Engineer: The site mixes greasy side chains with charged ones and exposed backbone, so a binder has to cover nonpolar surface without stranding polar groups. The target is a bacterial molybdopterin synthase sulfur carrier subunit, and the design is a 78-residue helical minibinder.

Target sequence: MKVNVLYFAHLKTITQKKEEKIDLPNQSTLLELHQELKKKYPHFLDTPYLSAAINEAYTHFNTSLKEGDTVCFIPPVAGG

Starting binder: SRQAENNALIELSIKLLLDVKQGKAEPSALARTLRKVLPRVPADDAGYLLKAFSSSFAEVAKISPEVAEVLEKIKARQ

Co-folded model of the target and the binder:
Amino acid sequence: MKVNVLYFAHLKTITQKKEEKIDLPNQSTLLELHQELKKKYPHFLDTPYLSAAINEAYTHFNTSLKEGDTVCFIPPVAGG
Amino acid sequence: SRQAENNALIELSIKLLLDVKQGKAEPSALARTLRKVLPRVPADDAGYLLKAFSSSFAEVAKISPEVAEVLEKIKARQ
């Protein structure tokens, strides 16, 4: 299945793109997507305080992804 | 640095937008942050933010004239 990942701020700098389509096995979770992005981008965020949204809604990392989902990772704000 | 400050404004805007939708933040806090985005963040980056979360921004703008006003100003830069 394919999902769209949007990159803002530091993540846009790390990936050098605004968005990316990622292929995942069916029933992959948001956590598994995060793990794939950490393999692809060595400096991708690896913090327990990372939040994410699927289709503009805060979502738990154990949530299963669906074909065509739009994902945004939101780093903790306190770090500036 | 200016870039790090601009990045923080973008990240805070997304967080506040989603928190407002959940009733965890006031729309005025989002409006104040977006007013800082307006003069600081490059027009392309601000436009992309509004486009990527267009449904959420429209939802909050319906309940907050303050947010609606600043969104129109950001859009006018495009």

Analyst: All structures and outcomes here are computed, and none is measured experimentally. The binder meets the target with its first and third helices. Each round's swaps are made on the running best and compared with it.

Engineer: Tell me whether swapping the binder's Ile10Val and Ala52Ser affects binding.

Analyst: It seems to: predicted binding improves, and this becomes the running best. On the first helix, Val10 keeps isoleucine's contact with target Phe8 and adds target Ala9. On the third, Ser52 rests against that same ring, as alanine did. The smaller valine may fit more snugly, but the swaps arrive together, so neither gets the credit.

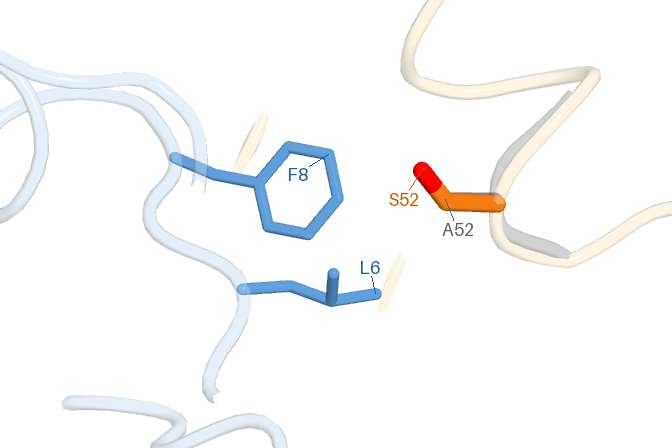
Ala52Ser beside target Leu6 and Phe8, with the old side chain gray, the new one orange and target residues blue. Each close-up shows one of several predicted models, with close polar atoms joined by dashes; only those that persist from model to model count as bonds in the text.

Engineer: Is the Val10Asp, Leu49Ala, Ser55Pro variant predicted to strengthen or weaken binding?

Analyst: Predicted to weaken it greatly. Asp10 lets go of target Phe8 and Ala9, plausibly because a carboxylate is costly to bury there. Ala49 still touches that ring with less bulk. Pro55 gains contact with target Glu56, but proline can disrupt a helix. The binder's Asp19 also loses its hydrogen bond to target Tyr58.

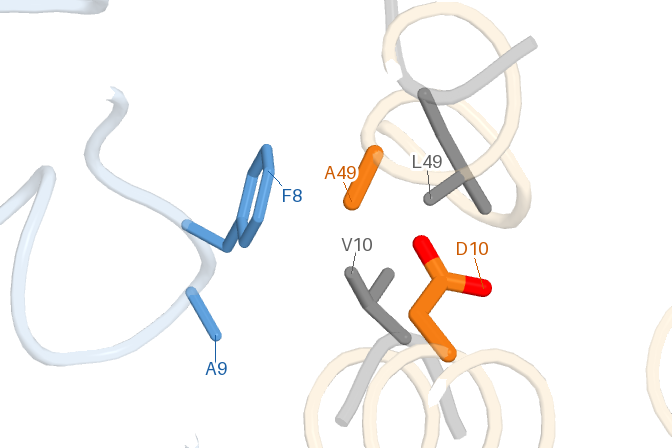
Val10Asp and Leu49Ala with target Phe8 and Ala9.

Engineer: Which direction does binding move with Lys15Met, Gln22Ile and Ser52Val?

Analyst: Downward, in the prediction. Met15 keeps lysine's contacts with target Tyr58 and Val77, Ile22 lies against that tyrosine as glutamine did, and Val52 adds target Leu6. The contacts don't explain the decline.

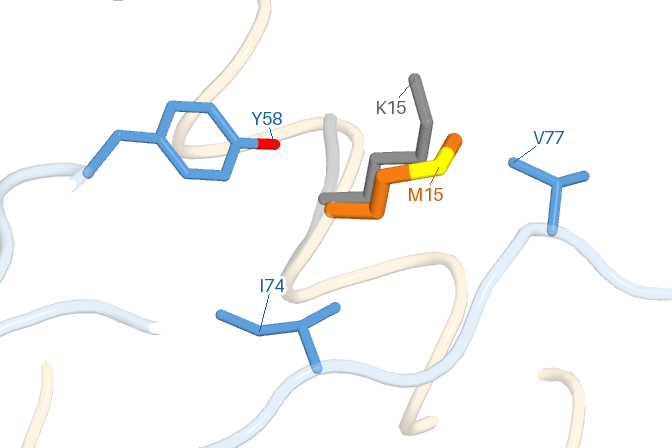
Lys15Met near target Tyr58, Ile74 and Val77.

Engineer: Are Leu12Ser, Leu18Phe and Ser54Gly bad news for binding?

Analyst: Yes, predicted binding falls. The binder's Phe18 adds target Ala53 and Ile74 to leucine's partners, Glu56 and Tyr58. However, Ser12 only grazes target Val77, where leucine sat firmly, and binder Leu49 leaves target Phe8. Gly54 remains at the margin and may loosen its helix. The broader reach of phenylalanine doesn't secure a gain in this combination.

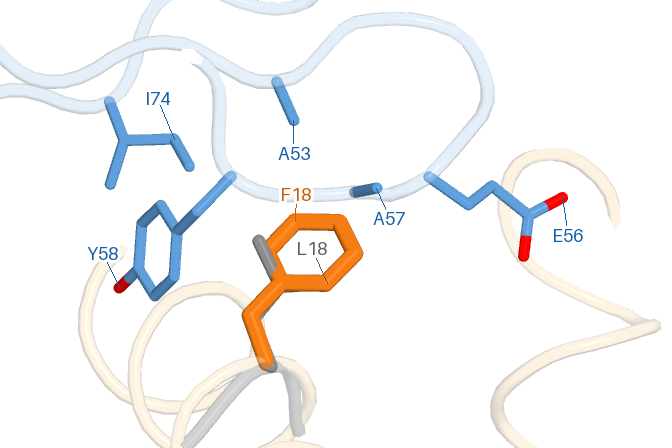
Leu18Phe among target Ala53, Glu56, Tyr58 and Ile74.

Engineer: Tell me whether Leu18Lys, Tyr48Asp and Ser52Met affect binding.

Analyst: They seem to: predicted binding weakens sharply, and the binder shifts position. Its new Lys18 hardly reaches target Tyr58. Asp48 gives up tyrosine's hold on target Lys18 for a salt bridge to target Lys12 and a hydrogen bond to the Ala9 backbone. Met52 spreads over target Leu6, Tyr7, Phe8 and Cys72. Meanwhile, binder Asn7, Val10 and Glu11 all leave target Ala9, so the new contacts apparently come at the first helix's expense.

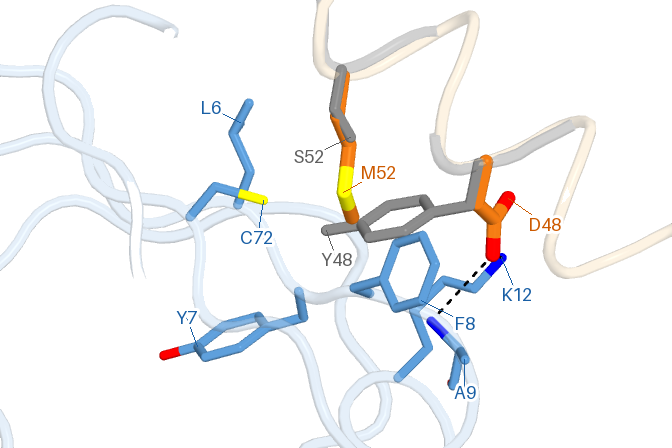
Tyr48Asp and Ser52Met near target Phe8, Ala9, Lys12 and Cys72, with the old binder laid onto the new pose.

Engineer: Is the Leu12Ile, Tyr48Trp variant predicted to strengthen or weaken binding?

Analyst: Neither; predicted binding stays about the same, so the running best stands. Ile12 keeps target Val77. Trp48 adds target Leu6 and Glu19, and its hydrogen bond goes to the target's backbone at Tyr7 instead of Lys18. Binder Leu49 loses target Phe8, perhaps offsetting the larger ring's reach.

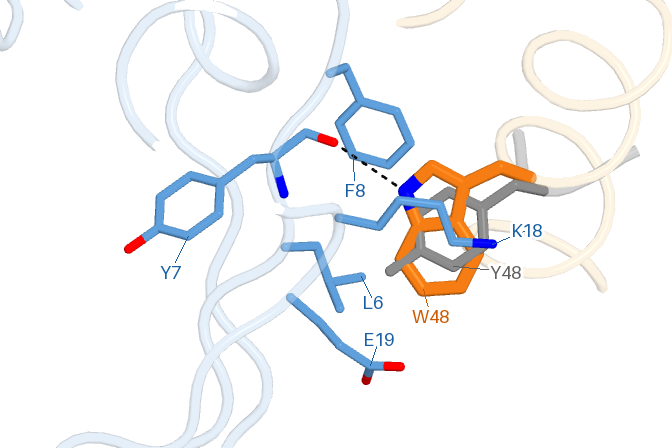
Tyr48Trp with target Leu6, Tyr7, Phe8, Lys18 and Glu19.

Engineer: Which direction does binding move with Asn7Asp, Glu11Ile and Tyr48His?

Analyst: Upward, by prediction, and all three go into the running best. Asp7 stays against target Ala9. Ile11 keeps target Ala9 and Pro75 and adds Val77, a nonpolar patch that should suit it better than glutamate. His48 still lies against target Phe8 and Lys18, and now bonds to the backbone of both Tyr7 and Lys18, as a ring with two nitrogens can. Binder Lys15 gains target Ile74, while binder Val10, Leu12 and Gln22 lose some packing. No swap's share is isolated.

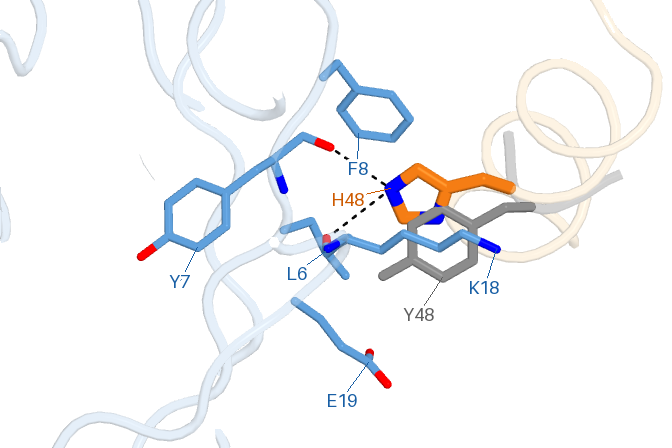
Tyr48His with target Tyr7, Phe8 and Lys18.

Engineer: Are Lys15Arg, Arg35Lys and Asp45Glu bad news?

Analyst: Neither good nor bad: predicted binding holds level, and they aren't kept. Arg15 trades target Val77 for hydrogen bonds to target Ser51 and the backbone of Ile74 and Pro75. Glu45 loses aspartate's salt bridge to target Lys12, and binder Asp44 loses its own to target Lys18. Position 35, on the second helix, stays clear of the target. Gains and losses may cancel.

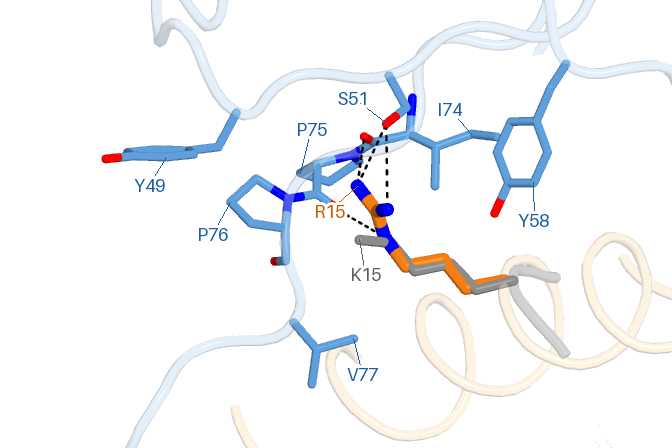
Lys15Arg near target Ser51, Ile74, Pro75 and Val77.

Engineer: Tell me whether Gln22Trp, Asp45Asn and Phe53Asn affect binding.

Analyst: They seem to: predicted binding is far weaker. The binder's Phe53 sat against target Phe8, Glu56 and Cys72, whereas asparagine only brushes the first two, probably leaving nonpolar surface uncovered. Asn45 reduces the salt bridge with target Lys12 to a hydrogen bond, though binder Asp44 picks up that lysine. Trp22 reaches target Ala57 without rescuing the set.

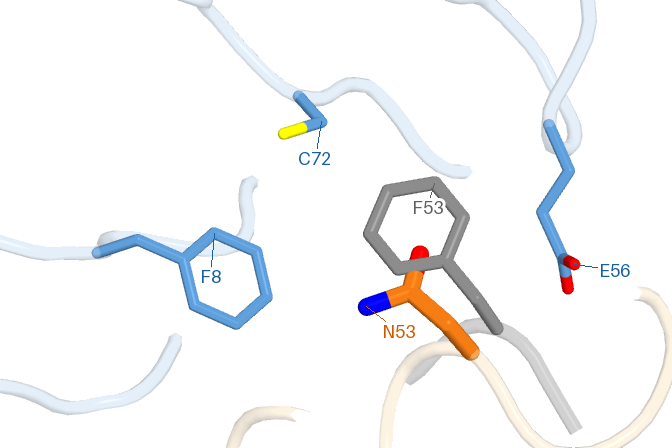
Phe53Asn with target Phe8, Glu56 and Cys72.

Engineer: Is the Leu18Val, Gln22Asn, Phe53Tyr variant predicted to strengthen or weaken binding?

Analyst: Predicted to weaken it, by a lot. Val18 keeps target Glu56 and Tyr58 with a shorter side chain, and Asn22 stays peripheral. Tyr53 exchanges target Cys72 for Leu6. Binder Ile14 loses target Ile74, binder Lys15 loses target Val77, and binder Lys21 trades its backbone bond to target Glu56 for a salt bridge. That suggests a less well seated first helix.

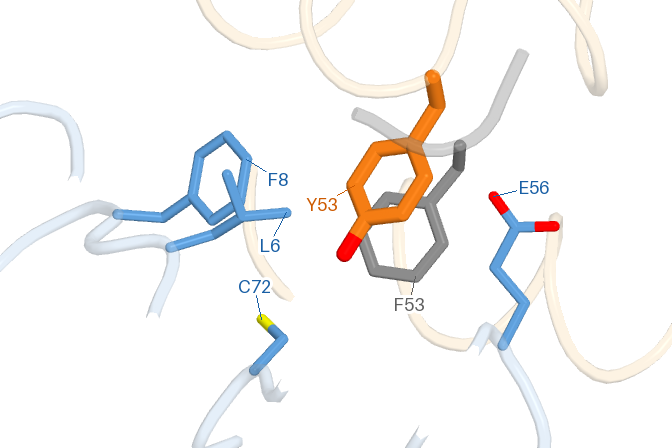
Phe53Tyr with target Leu6, Phe8, Glu56 and Cys72.

Engineer: Which direction does binding move with Ile11Trp and Ser52Val?

Analyst: Nowhere; the prediction stays about flat, and the running best is unchanged. Trp11 drops target Val77 but adds target Phe8, Leu11 and Ile74, while Val52 again reaches target Leu6. The binder's His48 loses both backbone hydrogen bonds, so extra nonpolar contact may be paid for in polar fit.

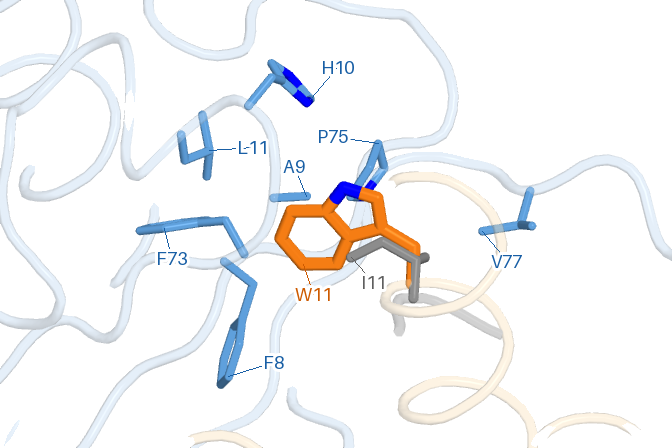
Ile11Trp among target Phe8, Ala9, Leu11, Pro75 and Val77.

Engineer: Do Ile11Thr, Lys21Glu and Phe53Leu spell bad news?

Analyst: Yes, predicted binding declines. Thr11 loses target Ala9. Glu21 gives up lysine's hydrogen bond to the backbone of target Glu56 and puts a like charge nearby. Leu53 keeps that glutamate but misses target Phe8 and Cys72, suggesting it can't fill the ring's space. Each could contribute.

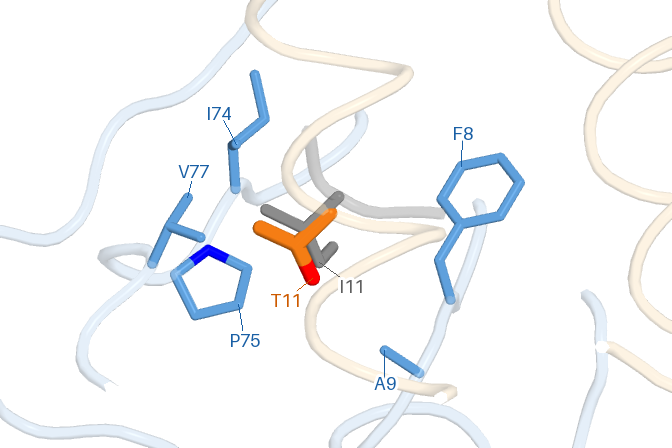
Ile11Thr near target Ala9, Pro75 and Val77.

Engineer: Tell me whether Ile11Lys, His48Leu and Ser56Trp affect binding.

Analyst: They seem to: the prediction is far worse, and the binder's placement is too uncertain to read new contacts. Chemically, lysine brings charge to a nonpolar patch, leucine can't make histidine's side-chain hydrogen bonds, and tryptophan replaces a small serine bonded to target Glu56. Which matters most is unknown.

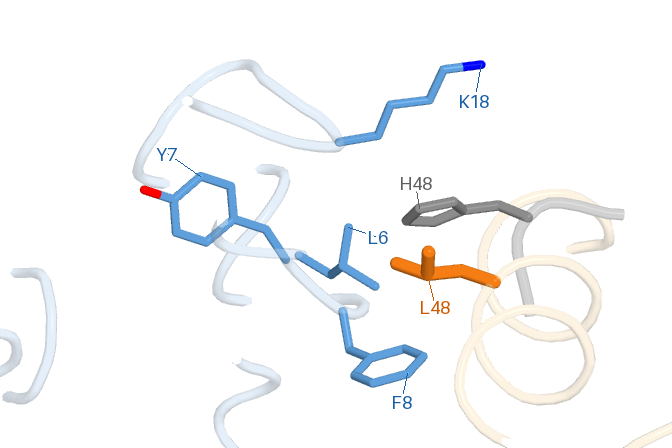
His48Leu with target Tyr7, Phe8 and Lys18.

Engineer: Is the Asp7Gln, Gln22Leu variant predicted to strengthen or weaken binding?

Analyst: Neither; predicted binding barely changes, and the swaps are left behind. Gln7 keeps touching target Ala9 and adds a hydrogen bond to its backbone. Leu22 settles against target Tyr58, which glutamine only skimmed. Both lie at the rim, where exposure to water may make such contacts worth little.

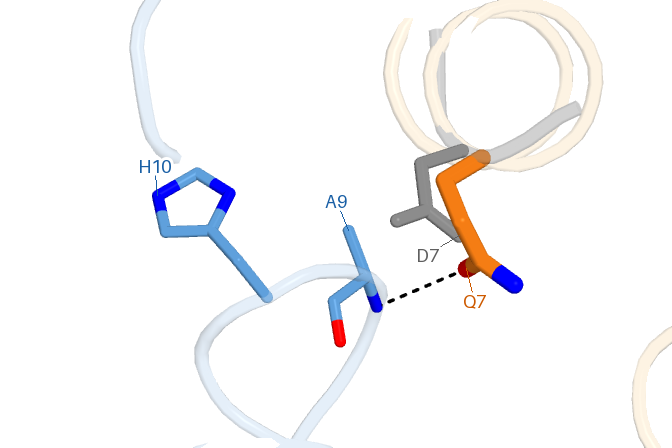
Asp7Gln beside target Ala9 and His10.

Engineer: Which direction does binding move with Lys15Trp and Gln22Trp?

Analyst: Downward, as modelled. Trp15 keeps target Ile74 but loses Val77, and Trp22 hardly touches target Tyr58, just like glutamine. Arginine at binder position 15 also lost that valine, but it made hydrogen bonds in return. These rings seem to add bulk without new partners.

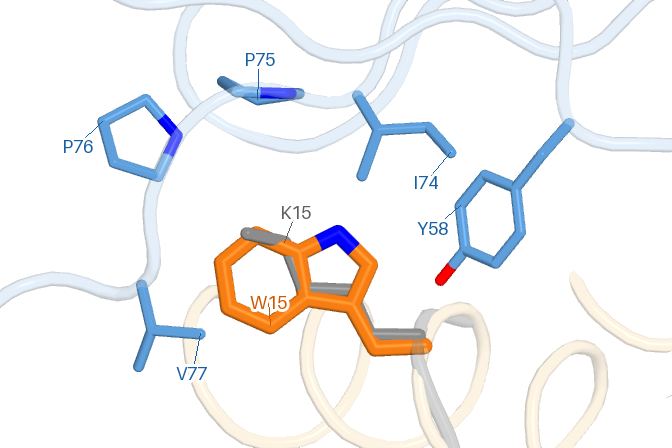
Lys15Trp near target Tyr58, Ile74 and Val77.

Engineer: Are Lys21Arg, Phe53Tyr and Ser54His bad news?

Analyst: Yes, predicted binding weakens. Arg21 keeps the bond to the backbone of target Glu56, Tyr53 keeps all of phenylalanine's partners, and His54 stays marginal. The contacts offer no explanation. Burying tyrosine's hydroxyl might carry a cost in both rounds where it appears, but it is never tested alone.

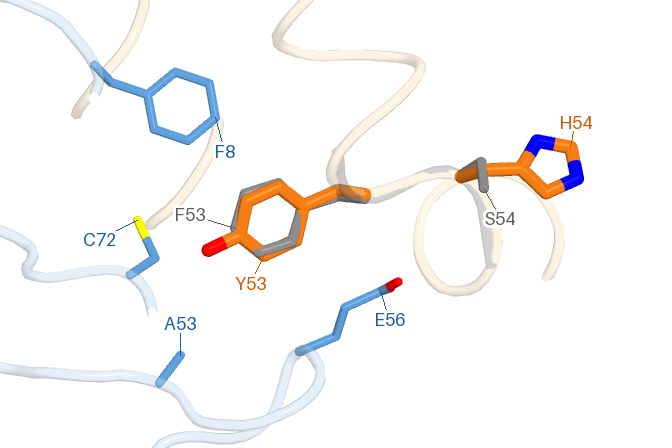
Phe53Tyr and Ser54His with target Phe8, Glu56 and Cys72.

Engineer: Which design comes out best overall?

Analyst: The one from round seven, carrying Asn7Asp, Ile10Val, Glu11Ile, Tyr48His and Ala52Ser. It is predicted to bind far better than the start, with a confidently modelled interface.

Final binder: SRQAENDALVILSIKLLLDVKQGKAEPSALARTLRKVLPRVPADDAGHLLKSFSSSFAEVAKISPEVAEVLEKIKARQ

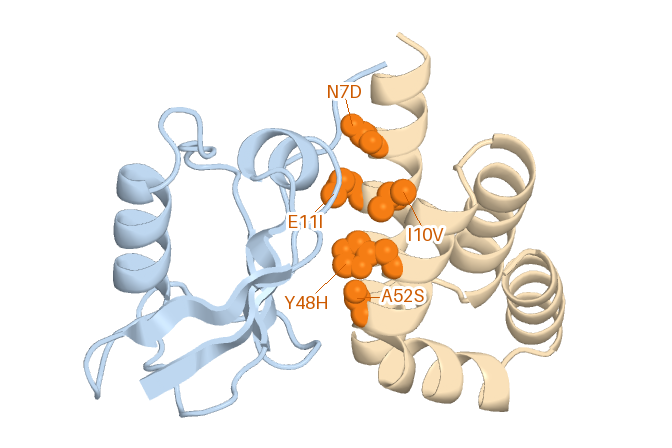
The whole final complex, with the target pale blue, the binder pale orange and side chains that differ from the start as orange spheres.

Engineer: So what does this target want from a binder?

Analyst: The predictions favor nonpolar cover around target Phe8, supplied by binder Val10, Ile14, Leu49 and Phe53, with a small Ser52 alongside. Every set that replaces the binder's Phe53 or Leu18 fares worse, though other swaps always accompany them. That leucine lies against target Glu56 and Tyr58, while binder Ile11 and the long Lys15 side chain cover the stretch from target Ile74 to Val77.

Around this core, they favor matched polar groups: binder His48 on the backbone of target Tyr7 and Lys18, binder Lys21 and Ser56 on target Glu56, and binder Asp44 and Asp45 opposite target Lys18 and Lys12. Binder positions 7 and 22 appear more forgiving.

They argue against charge at binder positions 10, 11 and 18, a small or polar replacement for binder Phe53, and bulk that wins contacts by disturbing others. Since every round combines swaps, these preferences remain inferences.